Engineer: The target is Sperm flagellar protein 1-like, from the obscura group.

Target sequence: MSRLTKLNDMEHLMLNHWLDTHDIKLDHHTRNQFRDALAIARVFEKIHPEVVDLHSYIPRTSVAMMIENWKIFNIRVLTKLNICISQTDMERLAVGAEGAIESLLYDLMVADYSLMMRFDSDKSFNHFDNVD

Starting antibody Fv, numbered sequentially along each chain: VH: QVQLVQSGAEVKKPGASVKVSCKAFGYTFTDYGMHWVRQAPGQGLEWVGWIILGNGLTRYAQKFQGRVTMTRDTSISTAYMELSRLRSDDTAVYYCARWVITKRGSYLDYWGQGTMVTVSS VL: DIQMTQSPSSVSASVGDRVTIACQASQSVKSYLNWYQQRPGKAPQLLIYKASNLHSGVPSRFSGSGSGTDFTLTINSLQPEDFATYYCQQTYNMRPTFGGGTKLEIK

Analyst: Every structure and outcome here is a computed prediction, with nothing measured in a lab.

Engineer: The first step is VH N55H, in CDR-H2, where Asn55 hydrogen-bonds to target Glu11 and Tyr106. Better, worse or a tie?

Analyst: Predicted to be far worse, so the starting design remains the parent, the best so far on which each step builds. The variant has no reliable placement on the target. The bulkier histidine ring may fit poorly where the small amide sits.

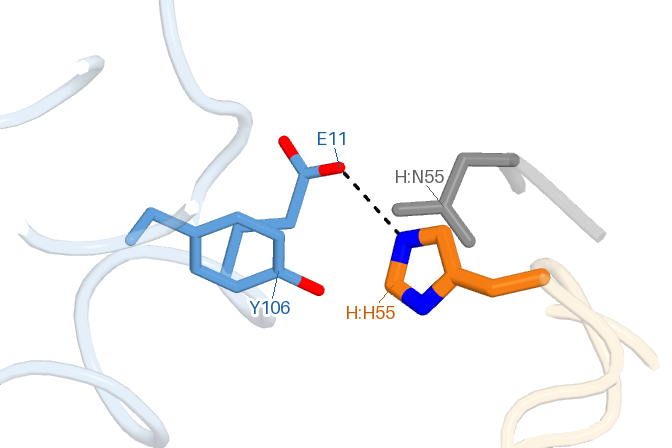
VH N55H beside target Glu11 and Tyr106, with the old side chain gray, the new one orange and target residues blue. The close-ups each come from a single predicted structure, whose polar contacts are dashed; only those that persist from model to model count as bonds in the text.

Engineer: VL Met94, in CDR-L3, rests against target His17 and Tyr113. Does M94L improve the binder?

Analyst: It appears not; predicted binding worsens sharply, and the parent stays. The complex is too uncertain to read contacts from. Leucine is also hydrophobic, but it may lack the reach this site needs.

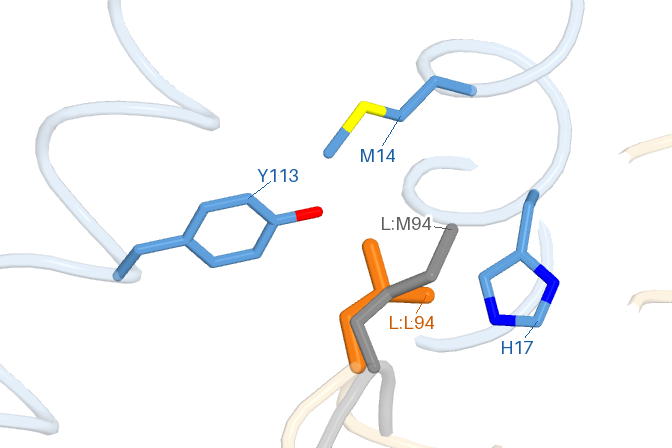
VL M94L with target Met14, His17 and Tyr113.

Engineer: VH Tyr107, in CDR-H3, has no consistent contact with the target. Does Y107F make a weaker binder?

Analyst: No, a stronger one in the prediction, and it becomes the parent. Phe107 has no lasting target contact either, so the contacts don't explain the gain. Losing the hydroxyl might change how the loop settles.

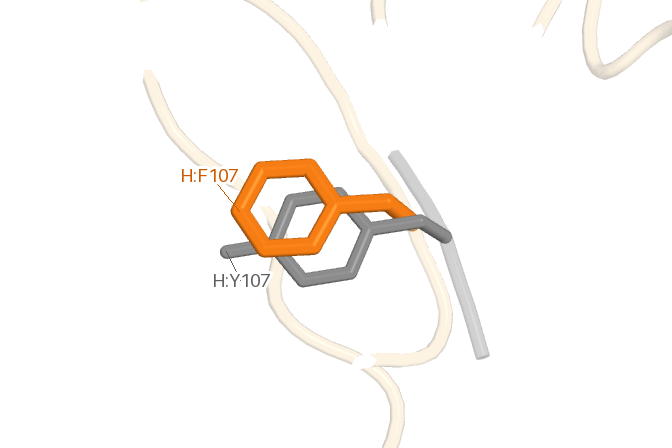
VH Y107F, with no target residue near enough to draw.

Engineer: VH Ile52, in CDR-H2, lies against target Met10 and Met14. How would you tag I52W: better, worse or tie?

Analyst: Worse, as modelled, so Ile52 stays. Tryptophan touches the same methionines, but VH Ile101 loses its packing against target Met10. The large ring probably disturbs its neighbour without finding a new partner.

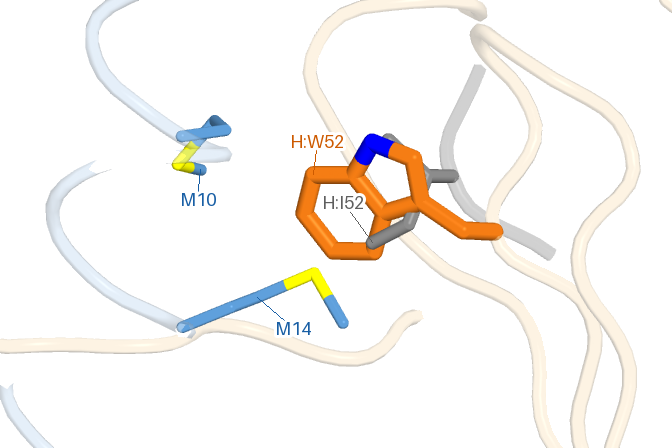
VH I52W with target Met10 and Met14.

Engineer: Back to VL Met94 and its contacts with target His17 and Tyr113. Is M94T an improvement?

Analyst: Apparently not; computed binding is much worse, and the mutation is dropped. No dependable bound arrangement emerges. Threonine is shorter and more polar, and together with leucine it suggests that this position needs a side chain that extends well toward the target.

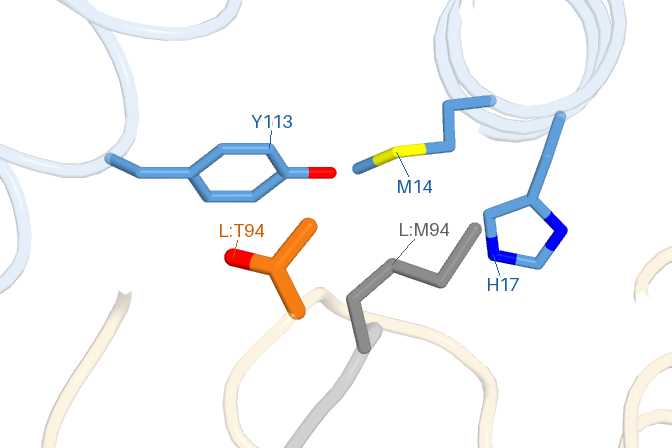
VL M94T with target Met14, His17 and Tyr113.

Engineer: VH Gly33, in CDR-H1, just grazes target Met10. Does G33Y weaken binding?

Analyst: Yes, it is predicted to be far weaker, so glycine stays. How this variant would sit on the target is unclear. Glycine has no side chain, and a tyrosine probably takes up room that the target helix needs.

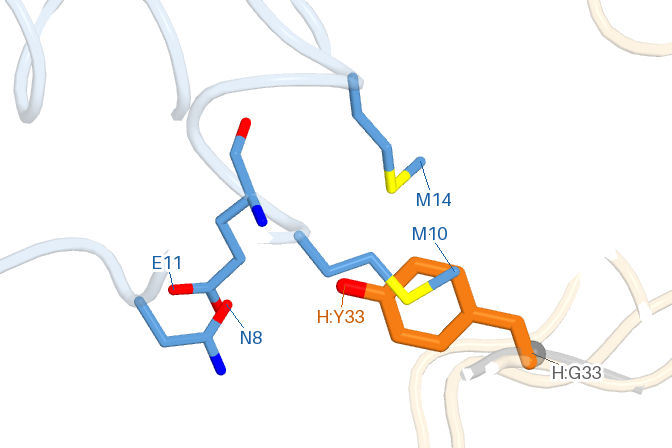
VH G33Y laid onto the parent's pose, with target Asn8, Met10, Glu11 and Met14.

Engineer: VH Thr102, in CDR-H3, only brushes target Leu13. Is T102V better, worse or level?

Analyst: About level in the prediction, and the parent keeps threonine. Valine brushes Leu13 just as lightly. The two side chains have similar shapes, and trading a hydroxyl for a methyl seems to matter little at so marginal a contact.

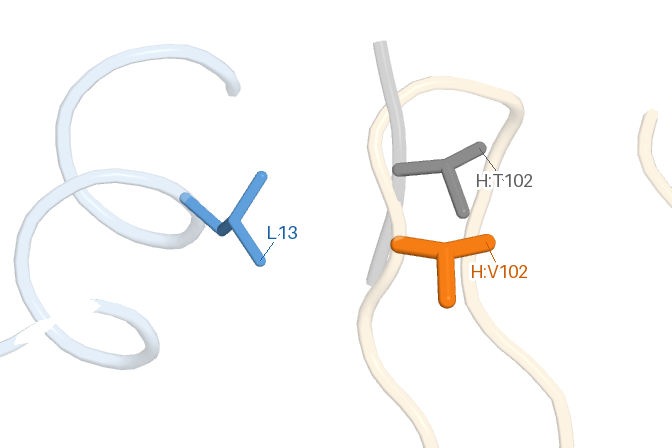
VH T102V with target Leu13.

Engineer: VL Asn93, in CDR-L3, makes no persistent target contact. Does N93Y help?

Analyst: It appears not; modelled binding falls steeply, and Asn93 stays. There is no trustworthy pose, and the contacts offer no explanation. Its neighbours VL Tyr92 and Met94 both engage target His17, so a change in loop shape is one possibility.

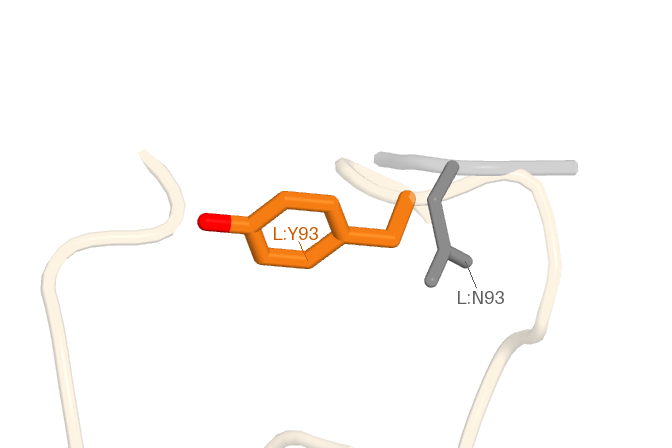
VL N93Y, with no target residue close enough to show.

Engineer: VH Ile101, in CDR-H3, nestles against target Met10, Leu13 and Met14. Is the binder weaker with I101F?

Analyst: No, it is expected to be stronger, and I101F joins VH Y107F in the parent. Phe101 keeps the same partners, while VL Met94 now also meets target Met14. The broader ring probably covers this hydrophobic face of the helix more fully.

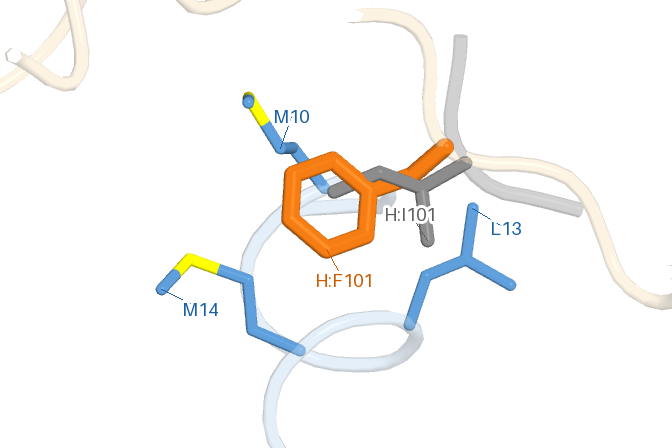
VH I101F with target Met10, Leu13 and Met14.

Engineer: This step pairs VH R59V with VL Y32T. Arg59, in CDR-H2, leans on target Tyr113. Tyr32, in CDR-L1, lies against target His17 and Asp20 and hydrogen-bonds to Asp20. Better, worse or tie?

Analyst: Far worse by prediction, so neither is kept. The variant cannot be placed with confidence. Both replacements are much shorter and may fall short of their partners, but the loss can't be assigned to either alone.

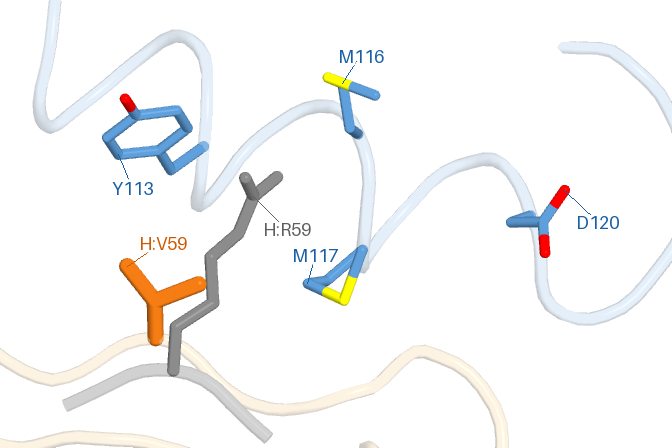
VH R59V with target Tyr113, Met116, Met117 and Asp120.

Engineer: VL Tyr92, in CDR-L3, hydrogen-bonds through its backbone to target His17. It also touches target Thr21 and hydrogen-bonds to that residue's backbone. Does Y92H improve things?

Analyst: It appears not; predicted binding hardly changes, and Tyr92 stays. Histidine keeps the backbone bond to His17 and the packing against Thr21, but loses the bond to Thr21. That suggests the lost bond contributes little.

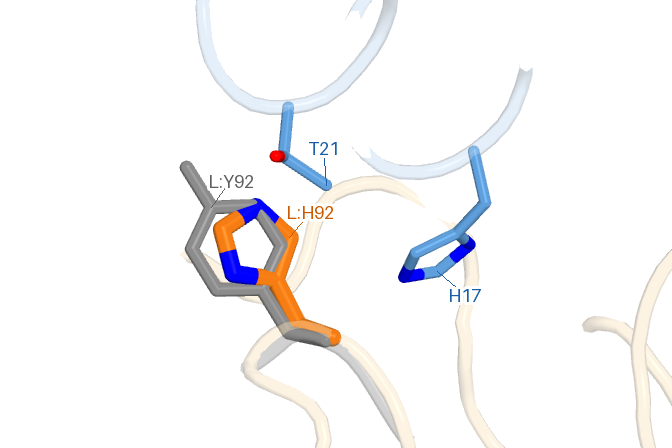
VL Y92H with target His17 and Thr21.

Engineer: Next come VL V29I and VL M94F together. Val29, in CDR-L1, has no regular target contact, while Met94 now touches target Met14, His17 and Tyr113. Does the pair weaken binding?

Analyst: No, computed binding is stronger, and both enter the parent. Phe94 keeps those partners, Ile29 gains no steady ones, and VL Tyr32 loses its packing against target Asp20 but retains the hydrogen bond. Phenylalanine may supply the reach that leucine and threonine lack, plus a flat face for the target's rings. Ile29 could instead help by shaping its loop, so the credit stays with the pair.

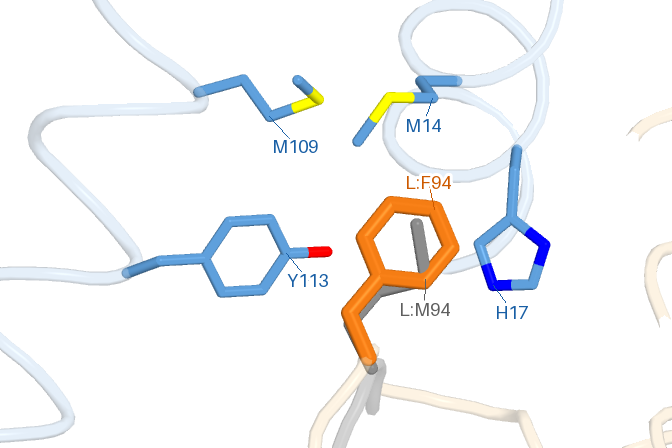
VL M94F with target Met14, His17, Met109 and Tyr113.

Engineer: Now VH R59W with VL Y32T. In this parent, Arg59 lies against target Tyr113 and hydrogen-bonds to its backbone, while Tyr32 touches target His17 and hydrogen-bonds to Asp20. Which tag fits: better, worse or tie?

Analyst: Worse, by a large predicted margin, and the parent stands. Trp59 spreads over target Tyr113, Ser114 and Met117 without the backbone bond, and Thr32 scarcely reaches His17. Elsewhere, VH Asn55 gains a hydrogen bond to target Glu11, VH Trp99 meets target Met10, and VH Phe101 meets target His17. These additions apparently fail to offset the losses. Y32T is common to both pairs that fare badly, which makes it a suspect, but each also removes Arg59.

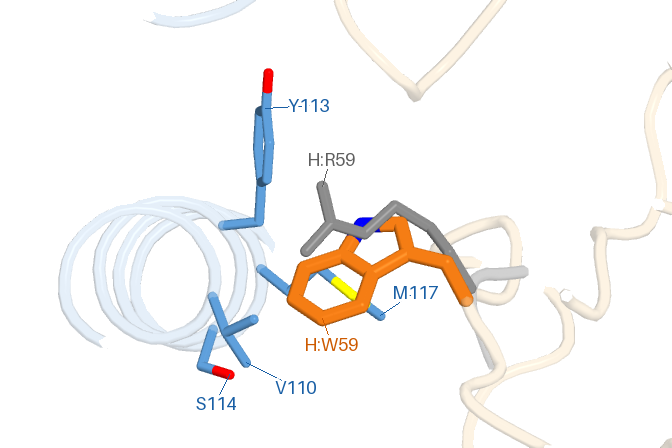
VH R59W with target Val110, Tyr113, Ser114 and Met117.

Engineer: In the current parent, VH Asn55 only skims target Glu11 and Tyr106. Is the binder improved by N55L?

Analyst: It appears not; predicted binding is far worse, so Asn55 stays. Leucine presses against Glu11, putting a nonpolar group beside a charged residue. Taken with histidine, this suggests that a compact polar side chain suits the site even when its contacts look faint.

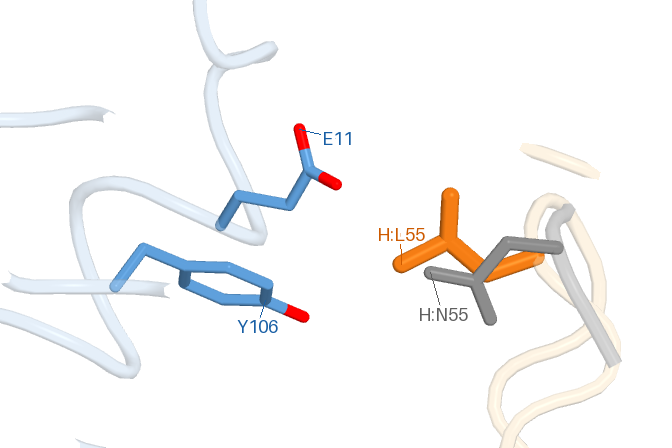
VH N55L with target Glu11 and Tyr106.

Engineer: Which design comes out best overall?

Analyst: The one carrying VH Y107F and I101F with VL V29I and M94F. It is predicted to be far better than the start, with moderate confidence in its interface.

Final design: VH: QVQLVQSGAEVKKPGASVKVSCKAFGYTFTDYGMHWVRQAPGQGLEWVGWIILGNGLTRYAQKFQGRVTMTRDTSISTAYMELSRLRSDDTAVYYCARWVFTKRGSFLDYWGQGTMVTVSS VL: DIQMTQSPSSVSASVGDRVTIACQASQSIKSYLNWYQQRPGKAPQLLIYKASNLHSGVPSRFSGSGSGTDFTLTINSLQPEDFATYYCQQTYNFRPTFGGGTKLEIK

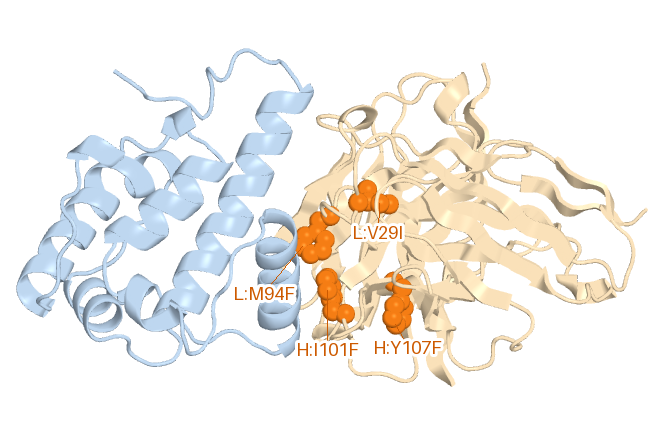
The whole final complex, with the target pale blue, the binder pale orange and the side chains that differ from the start as orange spheres.

Engineer: What does this target want from a binder?

Analyst: The predictions favor well-fitted hydrophobic side chains over target Met10, Leu13 and Met14, with phenylalanine at VH 101 and isoleucine at VH 52. VL 94, between target Met14, His17 and Tyr113, seems to need a long or aromatic nonpolar residue, though phenylalanine's gain comes only alongside VL Ile29. Away from direct contact, phenylalanine is preferred at VH 107.

At the polar patch, the favored design has VL Tyr32 hydrogen-bonded to target Asp20, VL Lys30 forming salt bridges with target Asp20 and Asp23, and the backbones of VL Thr91 and Tyr92 bonded to target His17. Along the other helix, VH Leu57, Arg59 and Gln65 meet target Val110, Tyr113 and Met117, respectively.

The predictions argue against bulky rings at VH 33, VH 52 and VL 93, histidine or leucine in place of VH Asn55, shorter side chains at VL 94, and replacing VH Arg59 and VL Tyr32 together.